# Fitting a minibinder to a DUF4351 protein

An arginine stands out on the helical surface of the target, a DUF4351 domain-containing protein from Oscillatoriophycideae. In the starting 91-residue minibinder, polar side chains from helix 1 gather around it, while helix 3 lies against the target nearby. All structures and binding outcomes here come from computation, not measurement.

Target sequence: MEFLSTMEELAIERGEKIGLERGAKETYRQNILDLLERRFNSFPETLVKAVNKIDDLALLKQLLLETITVSSVSEFEELIKEDSFLEN

Starting binder: DSKRAARLQRKIFRIMNKFLNKVLDVLERAEASGGDAAEIERGIDRVYERIRDDIDDDVDDDDEIEELKAALEELKDDVLALLKRKAKKQQ

In silico complex, binder last:
């Protein structure tokens, strides 16, 4: 009982950590799209798909910052392509 | 503690979103008025200070206050560094 209870507690904690990381990535993705929509009103479906494919928190944080300074949606898309190649 | 970590994460992301939207307000006002880089930096600093005060007013846990302020300060510094880099490339 005590051993099984401890293993269950560790499994619950790991599941919650995974959920927190997934939630953080989704929140970054949503913030990126929200700021781009605020600045440029619209963007192509290909951008949404590209942002949703990014699974690196550090890259998502950097791209969130870039939404403030890019001159266009096209410039932002170019940033994703460059960073995606570098990650691979 | 996992419930506390999740609550803090949501507060951090809410503060990040609020700060970046206010930064966009500053940039839009400066563009409309012809403001320079110093005016933009002062505006961002004022937004930063206002949100720090909101954290003090709205958050009860001292450790959470410290973490939220640290996250906000890092975000502010990152934004200012980015804006300085973009300004130098235009020269």
């Amino acid at each position: 009982m005590e051993f099984l209870s401890t293993m269950e507690e560790l499994a619950i904690e790991r599941g919650e950590k995974i959920g927190l990381e997934r939630g953080a990535k989704e929140t970054y993705r949503q913030n990126i799209l929200d700021l781009l929509e605020r600045r440029f009103n619209s963007f192509p479906e290909t951008l949404v798909k590209a942002v949703n494919k990014i699974d690196d928190l550090a890259l998502l944080k950097q791209l969130l910052l870039e939404t403030i300074t890019v001159s266009s949606v096209s410039e932002f898309e170019e940033l994703i392509k460059e960073d995606s190649f570098l990650e691979n | 503690d996992s419930k506390r970590a999740a609550r803090l994460q949501r507060k951090i992301f809410r503060i990040m979103n609020k700060f970046l939207n206010k930064v966009l307000d500053v940039l839009e006002r400066a563009e409309a008025s012809g403001g320079d880089a110093a005016e933009i930096e002062r505006g961002i600093d004022r937004v930063y200070e206002r949100i720090r005060d909101d954290i003090d007013d709205d958050v009860d846990d001292d450790d959470e206050i410290e973490e939220l302020k640290a996250a906000l300060e890092e975000l502010k510094d990152d934004v200012l560094a980015l804006l300085k880099r973009k300004a130098k490339k235009q020269q």

Each candidate is compared with its parent, the best design so far. Mutations are always in the binder, and target residues are identified as such.

## 1. Asp25→Glu, Leu27→Phe and Val79→Ala

Asp25 forms a salt bridge with target Arg38, while Leu27 and Val79 graze target Ile68 and Leu65, respectively. Can this candidate out-bind the parent in the model?

Prediction: No, it falls far short. No reliable bound structure emerges, so the loss cannot be traced to a particular mutation or contact.

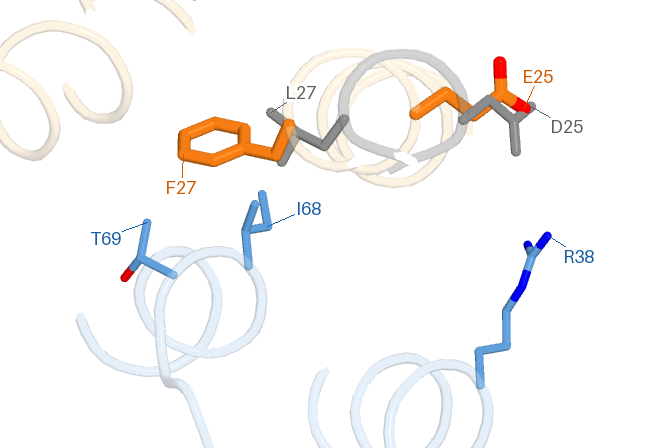
Leu27→Phe and Asp25→Glu near target Arg38, Ile68 and Thr69, with old side chains gray, new ones orange and target residues blue. Only one of the repeated predictions is pictured each time, with dashes for its possible hydrogen bonds; the description keeps to bonds found in a majority of the models.

## 2. Ser2→Asp

Ser2, at the start of helix 1, rests against target Glu16. Does a negative charge here help or harm predicted binding?

Prediction: Neither, really. Asp2 keeps no steady contact with the target, suggesting that this peripheral touch matters little. The parent stays.

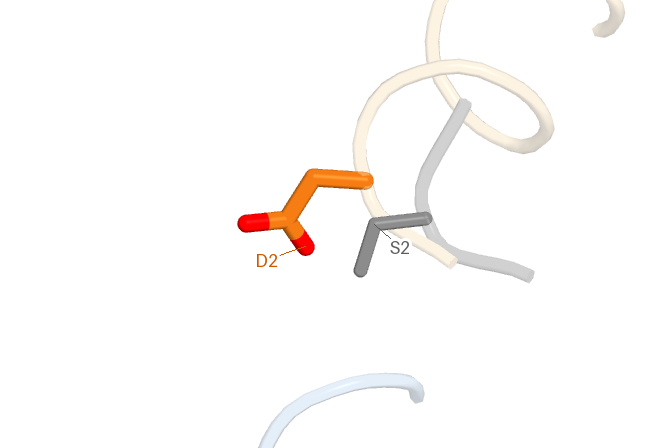
Ser2→Asp, with the old binder laid onto the new pose and no target residue close enough to draw.

## 3. Leu24→Tyr

Leu24, in helix 1, nestles against target Arg38, Arg39 and Ile68. What does Leu24→Tyr do to modelled binding?

Prediction: It impairs binding. Tyr24 retains only target Arg39. Binder Leu27 and Val79 settle onto target Ile68, but Glu28 loses its salt bridge and Asn21 its backbone hydrogen bond with target Arg38, and Gln9 stops packing on target Leu20. The ring probably fits this spot poorly and disturbs its neighbours.

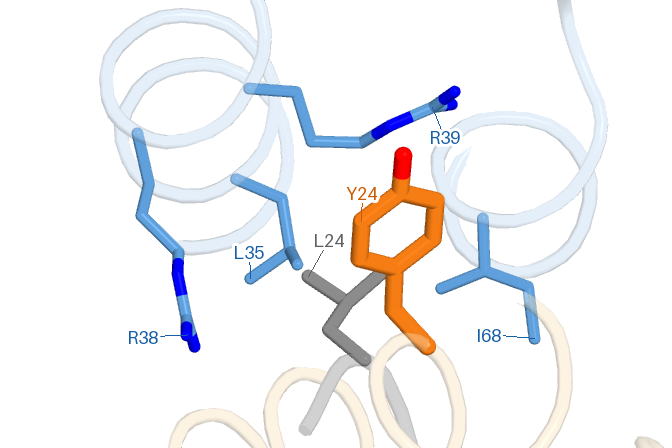
Leu24→Tyr with target Leu35, Arg38, Arg39 and Ile68.

## 4. Phe13→Met, Met16→Ala and Leu20→Lys

Along helix 1, Phe13 covers target Ala24, Thr27 and Tyr28, and Met16 also meets that tyrosine. Binder Leu20 sits against target Leu35, Leu64 and Ile68. Do these mutations give better predicted affinity?

Prediction: No, far poorer affinity. The model finds no dependable pose. Shrinking hydrophobic side chains and putting a charge into an oily patch are both plausible causes, but they are not separated here.

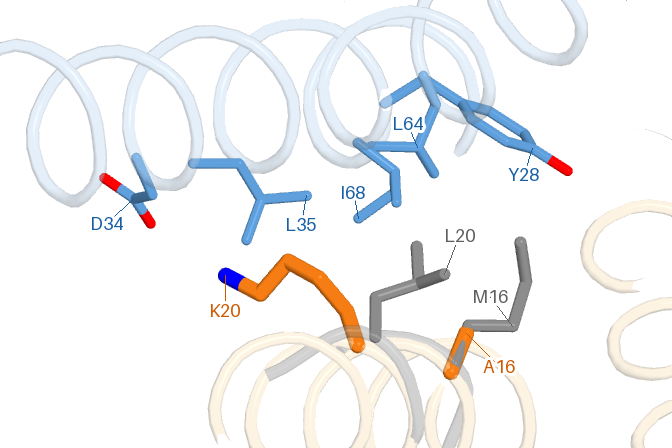
Leu20→Lys and Met16→Ala laid onto the parent's pose, with target Tyr28, Asp34, Leu35, Leu64 and Ile68.

## 5. Leu24→Met

Methionine is an unbranched, hydrophobic alternative to the leucine lying against target Arg38, Arg39 and Ile68. Is it expected to enhance or reduce affinity?

Prediction: It is expected to reduce it. Met24 keeps those partners and adds target Leu35, while binder Gln9 reaches target Gly23. The contacts do not explain the loss. Since tyrosine also fares worse, leucine's compact, branched shape may be what suits this position.

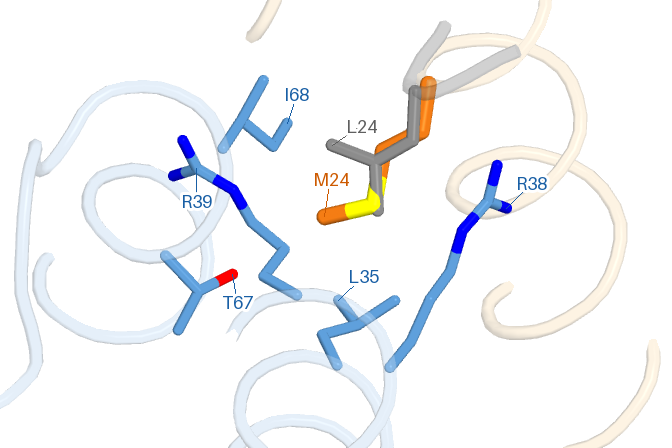
Leu24→Met with target Leu35, Arg38, Arg39, Thr67 and Ile68.

## 6. Gln9→Leu

Gln9, early in helix 1, packs against target Leu20 and hydrogen-bonds to its backbone. Can the leucine candidate out-bind the parent in the model?

Prediction: Yes, by a wide margin, and it becomes the parent. Leu9 only brushes target Leu20 and Ala24. Farther away, binder Leu83 meets target Thr69, Lys86 gains a salt bridge to target Glu75, and Asn17 loses its hydrogen bond to target Asn31. A nonpolar, helix-favoring residue may suit these oily neighbours and help seat the binder, though such light contact hardly explains so large a gain.

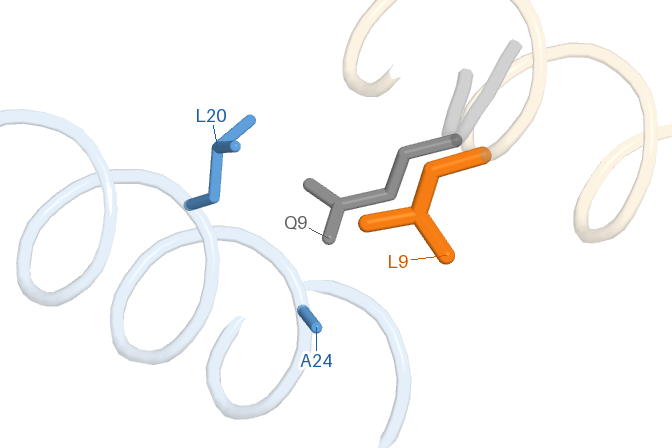
Gln9→Leu with target Leu20 and Ala24.

## 7. Asn17→Phe, Glu67→Arg and Val79→Met

Asn17 now barely reaches target Asn31. In helix 3, Glu67 has no steady target partner and Val79 skims target Leu65. Does this trio help or harm predicted binding?

Prediction: It helps, and all three mutations carry forward. Phe17 spreads over target Asn31, Asp34 and Leu35, and Met79 packs against target Ile68. Arg67 makes no lasting contact, and binder Asp78 eases off target Leu65. The larger hydrophobic side chains may fill space better, but no single mutation can claim the credit.

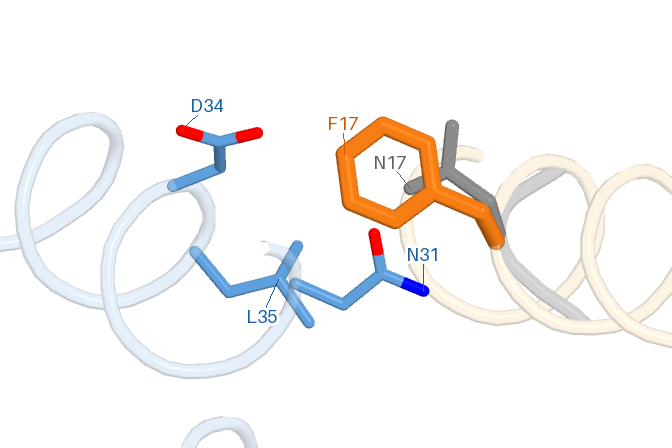
Asn17→Phe with target Asn31, Asp34 and Leu35.

## 8. Leu20→Ala, Leu27→Ile and Lys86→Arg

Binder Leu20 contacts target Leu35, Leu64 and Ile68, the last also grazed by Leu27. Lys86 lies on target Thr69 and forms salt bridges with target Glu66 and Glu75. What do these mutations do to modelled binding?

Prediction: They impair it. Ala20 reaches only target Leu35, and Ile27 remains marginal. Arg86 keeps target Glu75 and hydrogen-bonds to target Ser71 and the Thr69 backbone, but gives up Glu66. Binder Leu75 gains target Leu65. A gap left by alanine is one likely cost, and the lost salt bridge another.

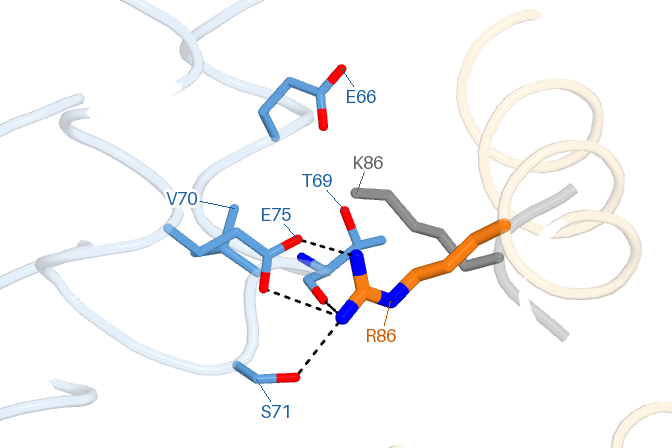
Lys86→Arg with target Glu66, Thr69, Val70, Ser71 and Glu75.

## 9. Glu28→Asp

Glu28, in helix 1, pairs with the positive charge of target Arg38. Does a shorter acid give better predicted affinity?

Prediction: No, about equal affinity, so the parent stays. Asp28 keeps the salt bridge, perhaps because the flexible arginine can accommodate either length.

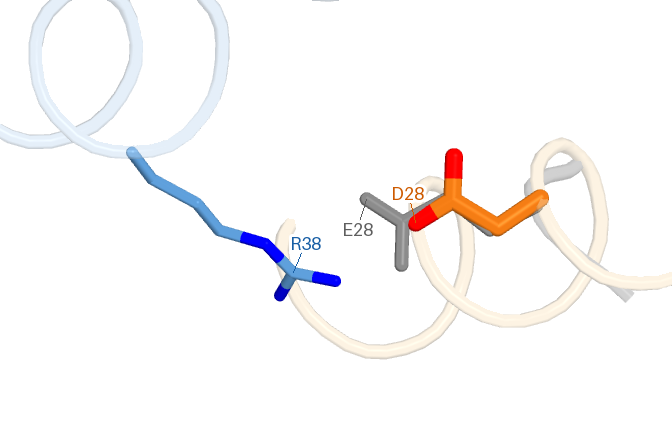
Glu28→Asp with target Arg38.

## 10. Ala5→Trp, Leu24→Lys and Lys86→His

Ala5 just touches target Leu20. Leu24 lies against target Arg38, Arg39 and Ile68, while Lys86 spans target Glu66, Thr69 and Glu75. Is this combination expected to enhance or reduce affinity?

Prediction: It is expected to reduce it sharply. Trp5 packs on target Leu20, Lys24 retains Arg39 and Ile68, and His86 keeps only a hydrogen bond to Glu66. Despite some added packing elsewhere, target Arg38 loses its salt bridges to binder Asp25 and Glu28 and its backbone hydrogen bond with Asn21. Lysine beside the arginines may be repulsive, and mostly neutral histidine may be a poor partner for the glutamates.

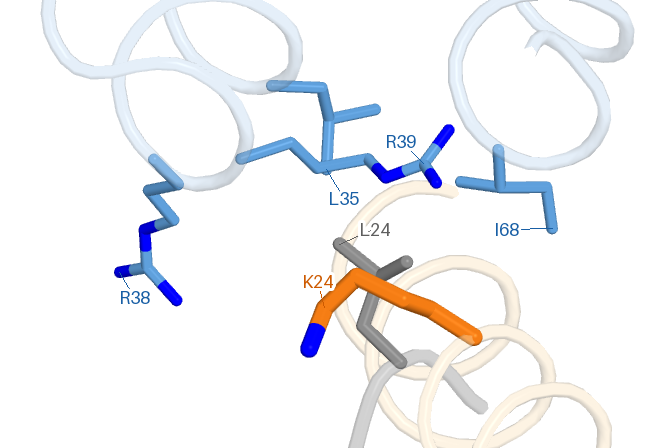
Leu24→Lys with target Leu35, Arg38, Arg39 and Ile68.

## 11. Glu28→Trp, Leu75→Phe and Met79→Val

Glu28 pairs with target Arg38. In helix 3, Leu75 brushes target Leu65 and Met79 rests on target Ile68. Can this candidate out-bind the parent in the model?

Prediction: No, it falls short. Trp28 has no steady partner, and Val79 merely skims target Leu65. Phe75 meets target Lys61 and binder Asp78 returns to Leu65, but these gains apparently cannot offset the lost salt bridge and Ile68 packing.

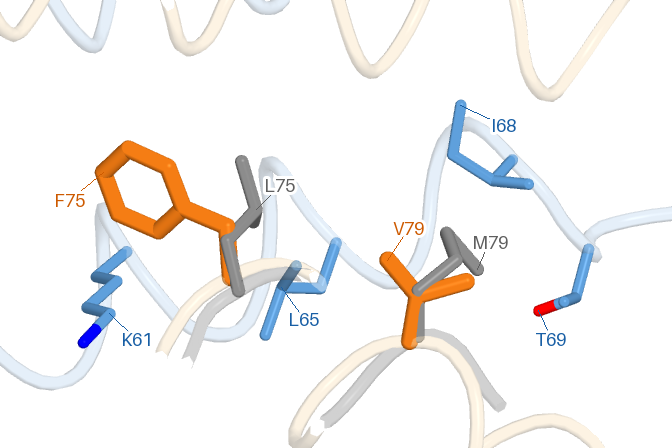
Leu75→Phe and Met79→Val with target Lys61, Leu65, Ile68 and Thr69.

## 12. Leu9→Met, Asn21→Trp and Leu27→Val

Leu9 lightly touches target Leu20 and Ala24, Asn21 hydrogen-bonds with target Arg38, and Leu27 grazes target Ile68. Do these mutations help or harm predicted binding?

Prediction: Neither, really, and the parent stays. Met9 packs more fully on the same partners, and Val27 remains marginal. Trp21 keeps the backbone hydrogen bond with target Arg38 and lies against both it and target Leu35. Added packing may compensate for asparagine's other hydrogen bond.

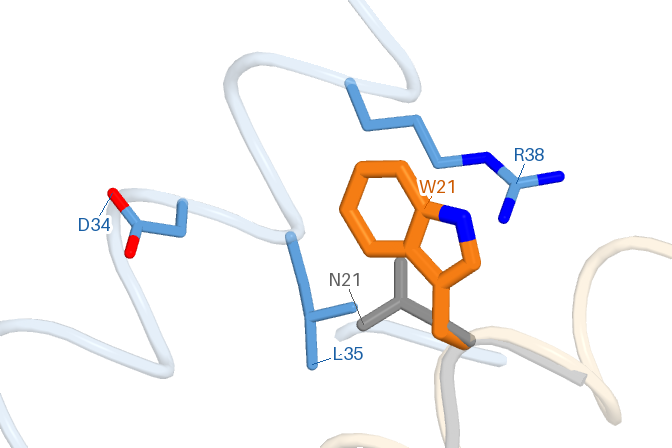
Asn21→Trp with target Asp34, Leu35 and Arg38.

## 13. Phe17→Gln, Leu24→Tyr and Asp78→Trp

Phe17 covers target Asn31, Asp34 and Leu35, and Leu24 meets target Arg38, Arg39 and Ile68. Asp78 barely reaches target Leu65. What happens to modelled binding?

Prediction: It is severely impaired, with no trustworthy pose to inspect. Tyr24 is a suspect, having fared worse alone in an earlier parent, but the other mutations may add to the damage.

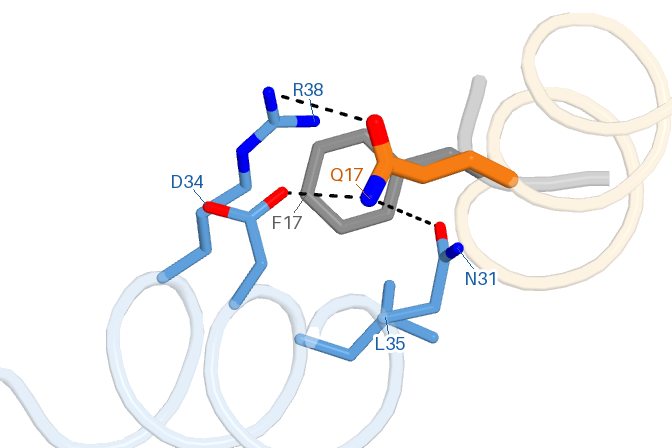
Phe17→Gln with target Asn31, Asp34, Leu35 and Arg38.

## 14. Phe17→His

Histidine offers a smaller, more polar ring where Phe17 lies across target Asn31, Asp34 and Leu35. Does it give better predicted affinity?

Prediction: No, about equal affinity, and phenylalanine stays. His17 packs only on target Asn31. Phenylalanine's wider reach therefore seems dispensable, and either ring may suit this partly polar surface.

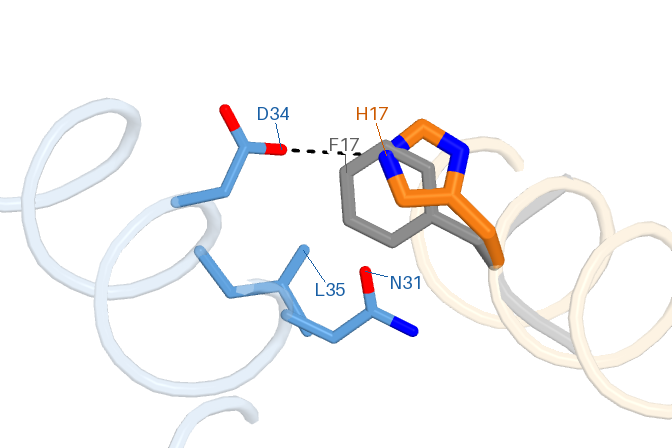
Phe17→His with target Asn31, Asp34 and Leu35.

## 15. Leu20→Ile, Asp78→Ser and Met79→Leu

Binder Leu20 sits against target Leu35, Leu64 and Ile68. Asp78 skims target Leu65, and Met79 contacts target Ile68. Are these mutations expected to enhance or reduce affinity?

Prediction: They are expected to reduce it. Each new residue keeps its predecessor's partners, and binder Leu75 gains target Leu65, so the contacts offer no explanation. Isoleucine and serine both favor helices less than leucine or alanine do, but any role for helix stability here is conjecture.

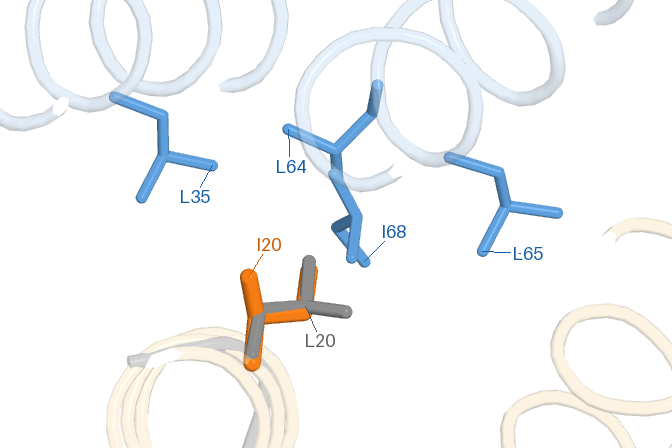
Leu20→Ile with target Leu35, Leu64, Leu65 and Ile68.

## 16. Glu28→Leu, Asp78→Ser and Leu82→Ile

Glu28 forms a salt bridge with target Arg38, Asp78 brushes target Leu65, and Leu82 lies across target Leu65, Glu66 and Thr69. Can this candidate out-bind the parent in the model?

Prediction: No, it falls short. Leu28 only grazes the arginine, Ser78 stays marginal, and Ile82 loses target Glu66. Binder Leu20 and Leu75 gain target Leu65, and Val23 gains target Ile68. As in candidate 11, losing the acid at position 28 is a plausible contributor, though it is never tested alone.

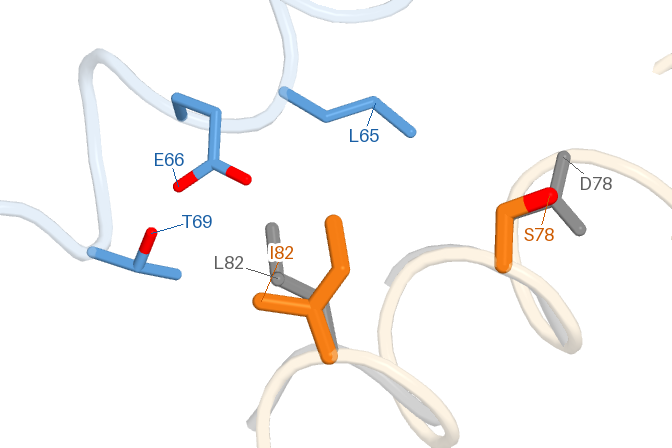
Leu82→Ile and Asp78→Ser with target Leu65, Glu66 and Thr69.

## The final design

Candidate 7 is the best overall, carrying Gln9→Leu, Asn17→Phe, Glu67→Arg and Val79→Met. Its interface is modelled with confidence, and it is predicted to bind far better than the starting design.

Final binder: DSKRAARLLRKIFRIMFKFLNKVLDVLERAEASGGDAAEIERGIDRVYERIRDDIDDDVDDDDEIERLKAALEELKDDMLALLKRKAKKQQ

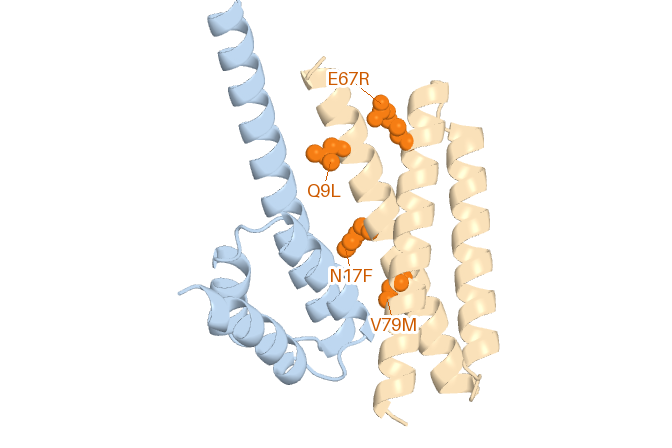
The whole final complex, with the target pale blue, the binder pale orange and side chains that differ from the start shown as orange spheres.

## What this target wants

The predictions favor a largely hydrophobic stripe along binder helix 1. Leucine at position 9, facing target Leu20 and Ala24, gives the clearest gain, and methionine appears tolerable there. Phe13 and Met16 cover target Tyr28, while position 17 accepts phenylalanine or histidine against target Asn31. Leucine is preferred at position 20, against target Leu35, Leu64 and Ile68, and at position 24, where even methionine fares worse.

Around target Arg38, the favored design offers hydrogen bonds from Asn21 and acids at positions 25 and 28, with either aspartate or glutamate serving at 28. On helix 3, Met79, Leu82 and Leu83 cover target Leu65, Ile68 and Thr69. They are flanked by charge pairs: binder Glu74 with target Lys61, and binder Lys86 with target Glu66 and Glu75.

The predictions argue against replacing Leu24. More tentatively, because these mutations come in groups, they discourage a small or charged residue at position 20, losing the acid at 28 and replacing Lys86. Extra contacts alone do not ensure better predicted binding, so shape and charge deserve attention first.